Researcher: The target is the DUF4180 domain-containing protein from Devosia ginsengisoli.

Target sequence: MIVVPVSRLAPGFLDLSTRIAGEVFQKMEQYSRRLVIQGDIAVEVAASKALHDFVYETNRRGHHLFVPDHESLIARLG

Starting binder: DWAAFVESLIELFKKHNKNVDEKKLKKLKNKAKKAAKAGDEKKLMHLAKKVAAYILTGSYDDKNLDDVYIV

Backbone model:
């Protein structure tokens, strides 16, 4: 499981029109690896319906995770 | 298979980056092949972390990976 802070993300990563996030998640899943994006993306989610839905579905499936902070990540892991 | 994973990530990075440093990417591929032959899983995990960070950040800056970690 790889944990990446939101502050490290390239500006285009959260822009779903680039398809970067979808392809990264798919490749990681193909090799049974989990990616966690840790940090506050409320502004980005509010600005993009597509991103909001992507984050919601990602967390609902539960293989990759978007979490607001480290404490939330620990809570999700149990 | 960590080596196949690292190579797949490198190809994905090339696909999404306009200014690819082929010399750096070739070095990363060679390091992954060498680590795989040696059975060095720790080095393969480190290389995978590095390449994933490159894709996510859009940058070759590997000096500041302290807040990117594997669990």

Modeller: All structures and binding effects here are computed predictions, not laboratory measurements.

Researcher: Is the binder mutant A4F/L12R predicted to gain affinity?

Modeller: No, predicted affinity falls. In helix 1, A4 rests against target Y31, and L12 against target E23 and V24. The mutant cannot be placed reliably, so neither swap can be singled out.

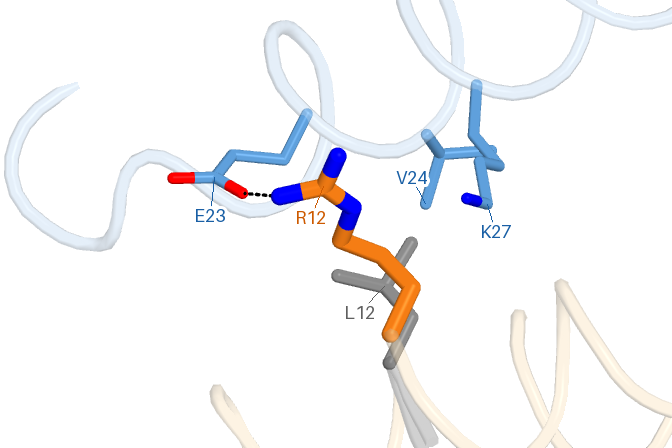
L12R near target E23, V24 and K27, with the old side chain gray, the new one orange and target residues blue. In every panel, a dashed line is a polar contact in that particular model; the text goes by what most predictions agree on, which may be fewer bonds.

Researcher: Would A4H/L56Y disrupt binding in the model?

Modeller: Yes, predicted binding suffers, and the binder's placement is uncertain. L56, in helix 3, sits among the target's hydrophobic V4, L9, F13 and L35. Tyrosine may be too bulky there, though A4H could also be responsible.

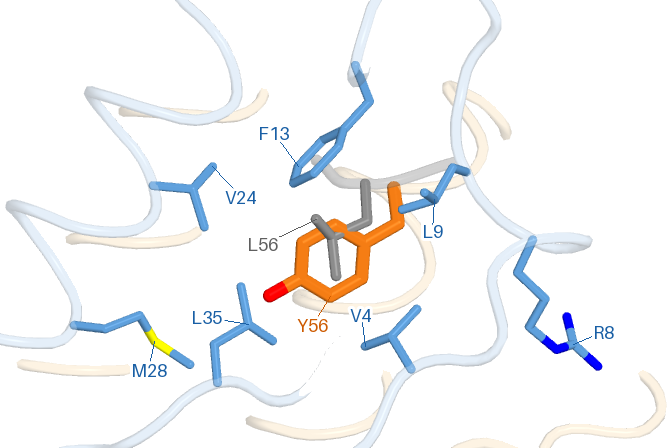
L56Y amid target V4, L9, F13 and L35.

Researcher: Is D67S worth pursuing for binding?

Modeller: Not for binding; the prediction is about unchanged. This loop aspartate forms a salt bridge with target R8. Serine stays against target P5 and R8 and substitutes a hydrogen bond, which may compensate, although binder N64 loses its bond to R8.

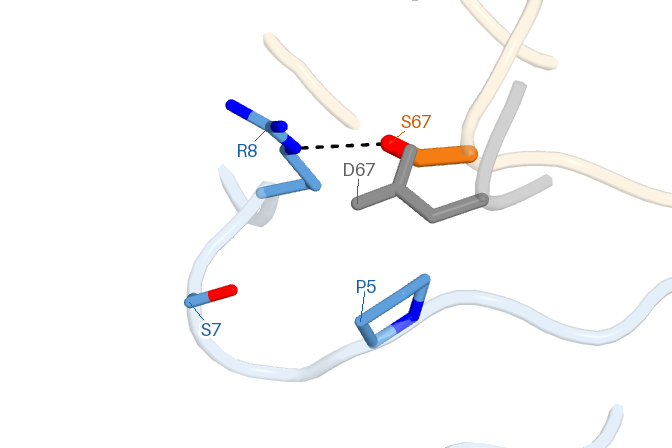
D67S beside target P5, S7 and R8.

Researcher: Is N64G modelled as stronger or weaker than the incumbent?

Modeller: Neither; it is predicted to bind about equally. This loop residue hydrogen-bonds to target R8 through its backbone, which glycine can also do.

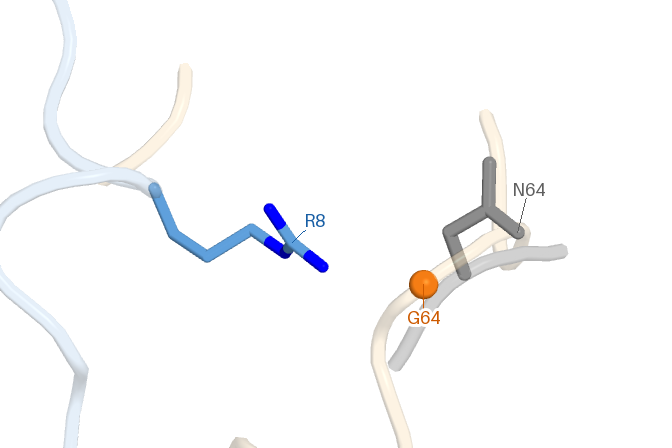
N64G beside target R8.

Researcher: Does F5Y raise predicted affinity?

Modeller: No, it stays much the same. Either ring lies against target M28, Y31 and R33 from helix 1, and the added hydroxyl finds no hydrogen-bond partner on the target.

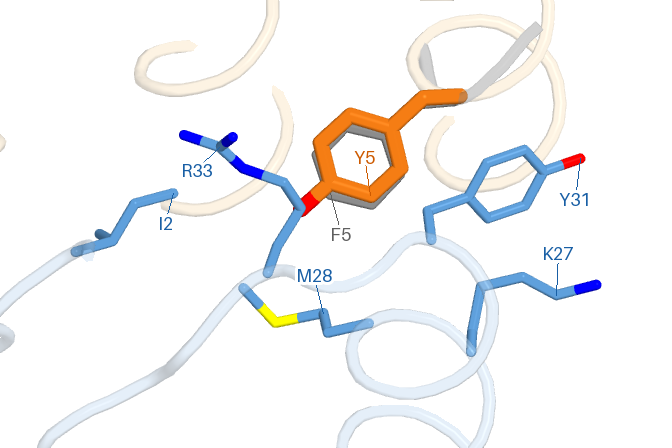
F5Y near target M28, Y31 and R33.

Researcher: Would L56V be expected to disrupt binding?

Modeller: No, it enhances predicted binding and becomes the incumbent. Valine keeps the backbone hydrogen bond to target A10 and trades contact with target L9 for V24. Binder K49, A52 and I55 now reach target I2, M28 and V24, respectively. The shorter side chain may let helix 3 settle closer, outweighing lost hydrogen bonds to target Y31 and H70.

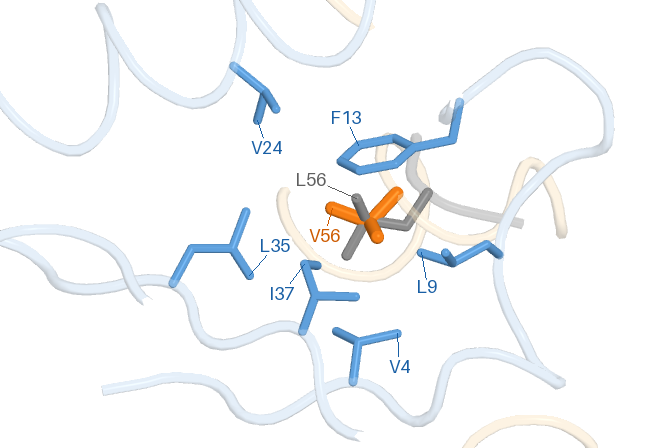
L56V amid target V4, L9, F13, V24 and L35.

Researcher: Is F5L/T57S/Y69R worth pursuing?

Modeller: Yes, it is predicted to bind better, and all three swaps carry forward. L5 still meets target M28, Y31 and R33, while S57, in helix 3, only grazes target R8. R69 keeps the binder's strand paired with target V3 and adds a hydrogen bond to target Q38. Helix 1 gains contacts and helix 3 loses some, but no swap can take individual credit.

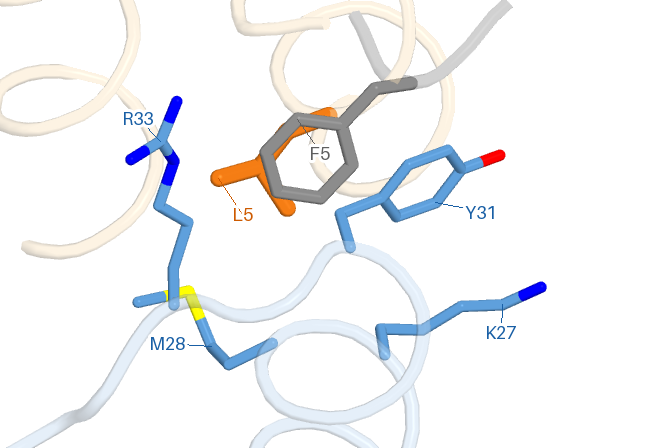
F5L beside target K27, M28, Y31 and R33.

Researcher: Does H16F/S57Y/V71W come out stronger or weaker than the incumbent?

Modeller: Far weaker, by prediction. F16, in helix 1, loses histidine's hydrogen bond to target E23. Y57 leans against target R8, and W71, ending the strand, spreads from target M1 onto H70, L73, I74 and L77. These added contacts don't explain the drop, though the bulky rings might strain the fit.

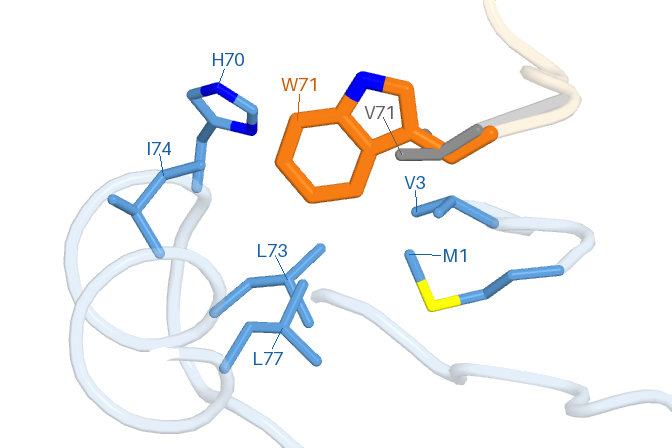
V71W near target M1, H70, L73, I74 and L77.

Researcher: Is H16W predicted to gain affinity?

Modeller: No, it reduces predicted affinity. Tryptophan still touches target I20 but loses the hydrogen bond to E23. Its large ring may fit this partly polar spot poorly.

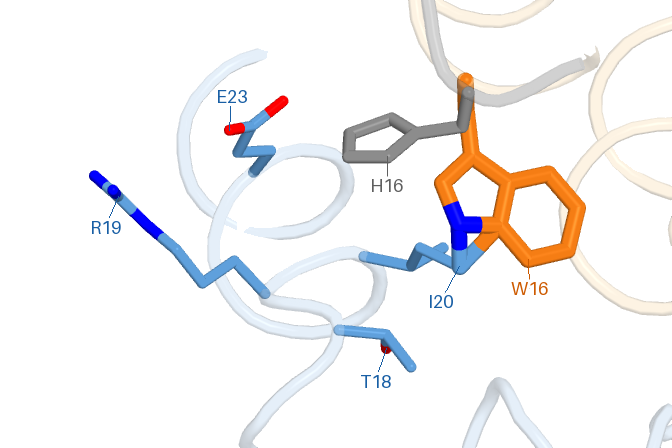
H16W near target I20 and E23.

Researcher: Would M45Q disrupt binding in the model?

Modeller: No, predicted binding improves, so Q45 joins the incumbent. Neither residue at this helix 3 position touches the target consistently, so contacts don't explain the gain.

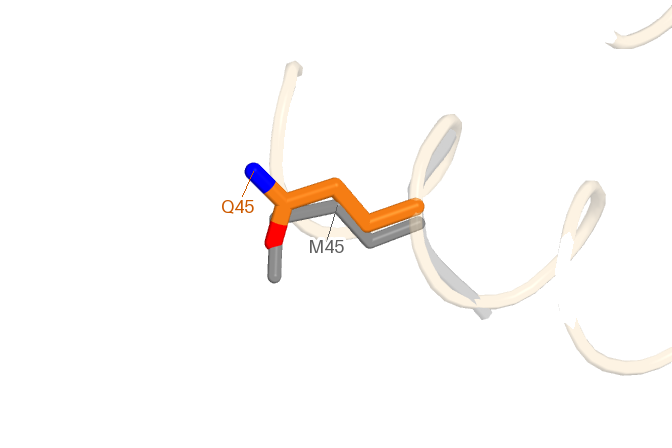
M45Q, with no target residue close enough to show.

Researcher: Is D66E/R69E worth pursuing for binding?

Modeller: No, it is predicted to bind worse. Loop position 66 makes no lasting target contact either way. E69 preserves the strand pairing with target V3 but loses the hydrogen bond to Q38. That loss or the charge reversal may matter, though neither swap is isolated.

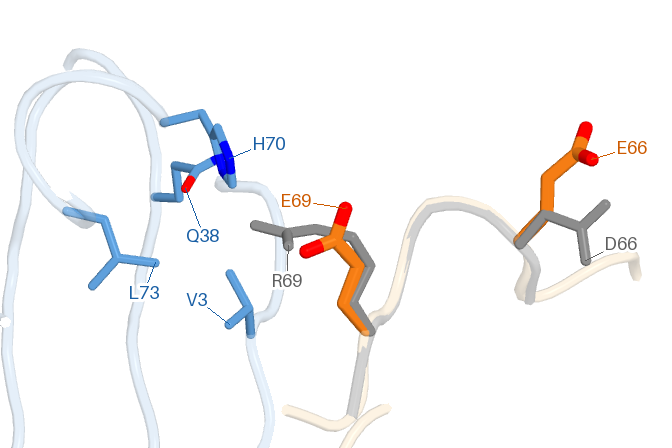
R69E and D66E, shown with target V3, Q38, H70 and L73.

Researcher: Is L12N/H16F modelled as stronger or weaker than the incumbent?

Modeller: Neither; predicted binding is roughly equivalent. N12 largely withdraws from target E23 and V24, while F16 gives up the E23 hydrogen bond but lies against target R19, I20 and E23. New contacts elsewhere, with target I2 and R8, may offset the losses.

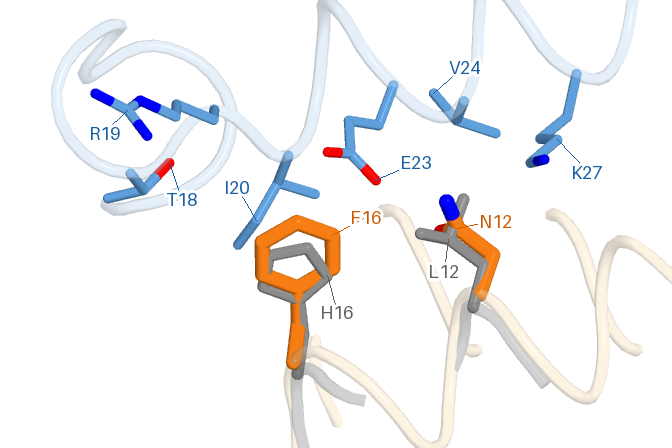
H16F and L12N near target R19, I20, E23 and V24.

Researcher: Does D1R/I70F raise predicted affinity?

Modeller: No, it lowers it. The binder's first residue only brushes target Y31 either way. In the strand, F70 leans on target I2, whereas isoleucine skimmed M1. Despite some gains elsewhere, binder S8 loses its hydrogen bond to target Y31 and binder D67 its packing against target R8, which may contribute.

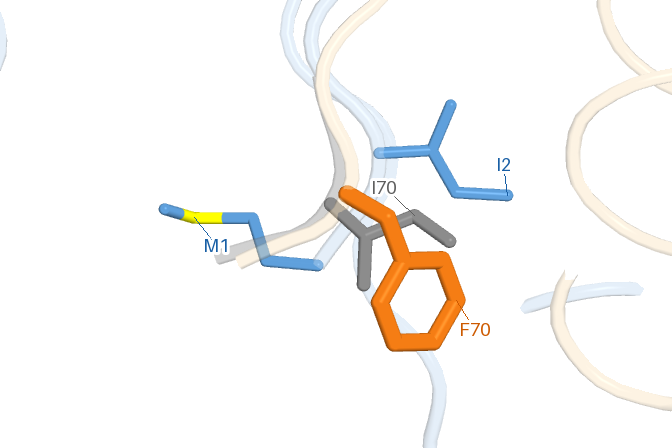
I70F beside target M1 and I2.

Researcher: Would S8D/V71I be expected to disrupt binding?

Modeller: No, it enhances predicted binding, and both swaps are kept. D8, in helix 1, retains the hydrogen bond to target Y31, and its negative charge adds a salt bridge with target K27. I71 stays paired with target M1 and extends its hydrophobic contact to V3. Either swap could account for the gain.

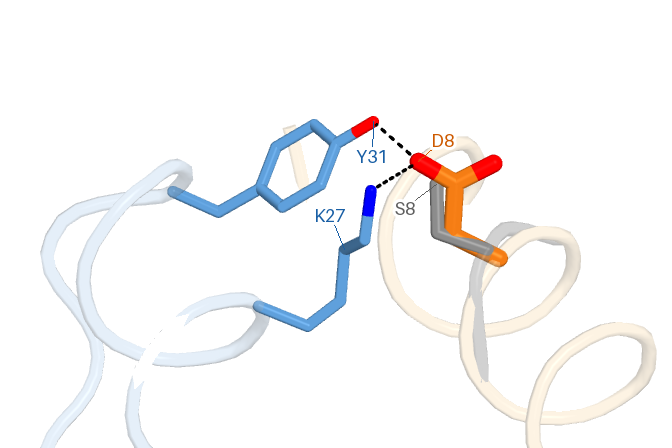
S8D beside target K27 and Y31.

Researcher: Is D1S/A4G/K63S worth pursuing?

Modeller: Not for binding; the prediction hardly moves. S1 remains peripheral, and G4 trades side-chain contact with target Y31 for a backbone hydrogen bond. Loop residue S63 keeps lysine's backbone bond to target R8, although binder D61 loses its salt bridge there.

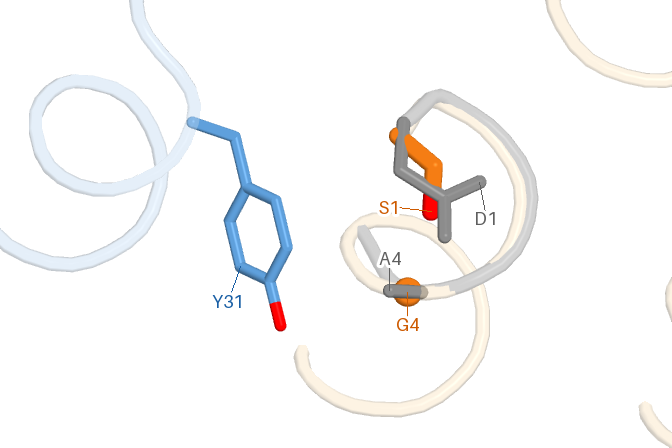
A4G and D1S near target Y31.

Researcher: Does D67E come out stronger or weaker than the incumbent?

Modeller: Weaker, in the prediction. Glutamate keeps the charge but loses the salt bridge to target R8, and binder V56, D61 and N64 also lose interactions with that arginine. Since short serine was tolerated in the starting design, the extra length probably unsettles the loop.

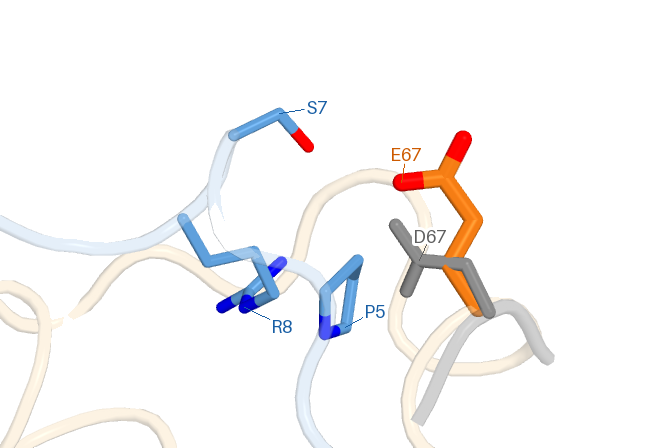
D67E near target P5, S7 and R8.

Researcher: Is H16Y predicted to gain affinity?

Modeller: No, predicted affinity drops. Tyrosine still touches target I20 and hydrogen-bonds to E23, so the contacts don't explain it, and that bond alone cannot be why histidine fares better.

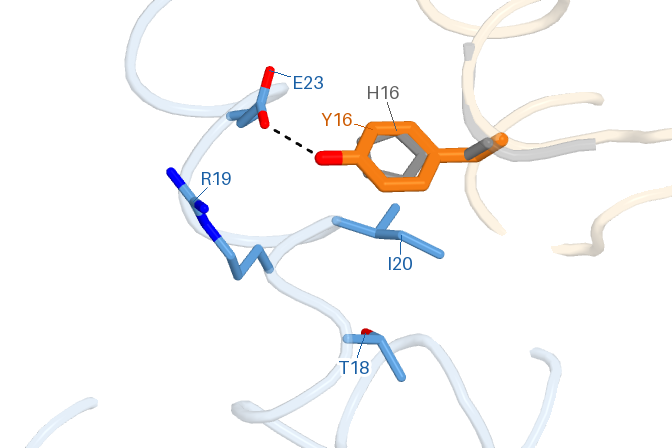
H16Y near target I20 and E23.

Researcher: Which design is best overall?

Modeller: The incumbent, F5L/S8D/M45Q/L56V/T57S/Y69R/V71I. It is predicted to bind far better than the start, with a confidently modelled interface.

Final binder: DWAALVEDLIELFKKHNKNVDEKKLKKLKNKAKKAAKAGDEKKLQHLAKKVAAYIVSGSYDDKNLDDVRII

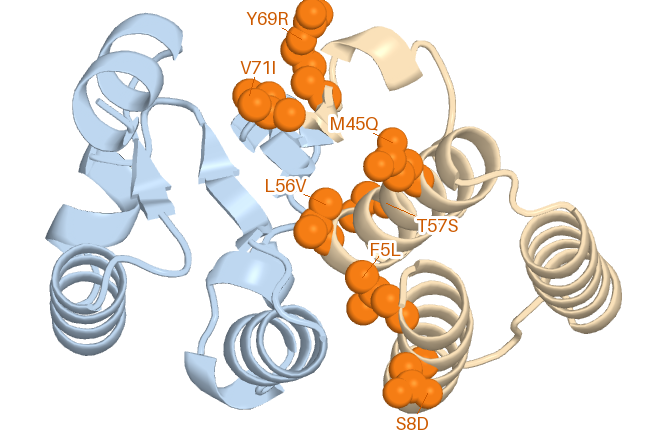
The final complex, with the target pale blue, the binder pale orange and changed side chains as orange spheres.

Researcher: What does this target want from a binder?

Modeller: The predictions favor a helix 1 with hydrophobic L5 and L9 against target M28, acidic D8 facing target K27 and Y31, and K15 and H16 engaging target E23. In helix 3, they favor compact, hydrophobic V56 beside target F13 and, for unclear reasons, Q45.

Target R8 is held by the binder's loop, through aspartates 61 and 67 and backbone hydrogen bonds, though serine is tolerated at 67. The binder's strand pairs with target M1 and V3, with arginine at 69 and isoleucine at 71 favored in combination with other swaps.

The predictions argue against tryptophan or tyrosine at 16 and glutamate at 67. More tentatively, since these come only with other swaps, they disfavor glutamate at 69 and rings at 4, 56, 57, 70 and 71.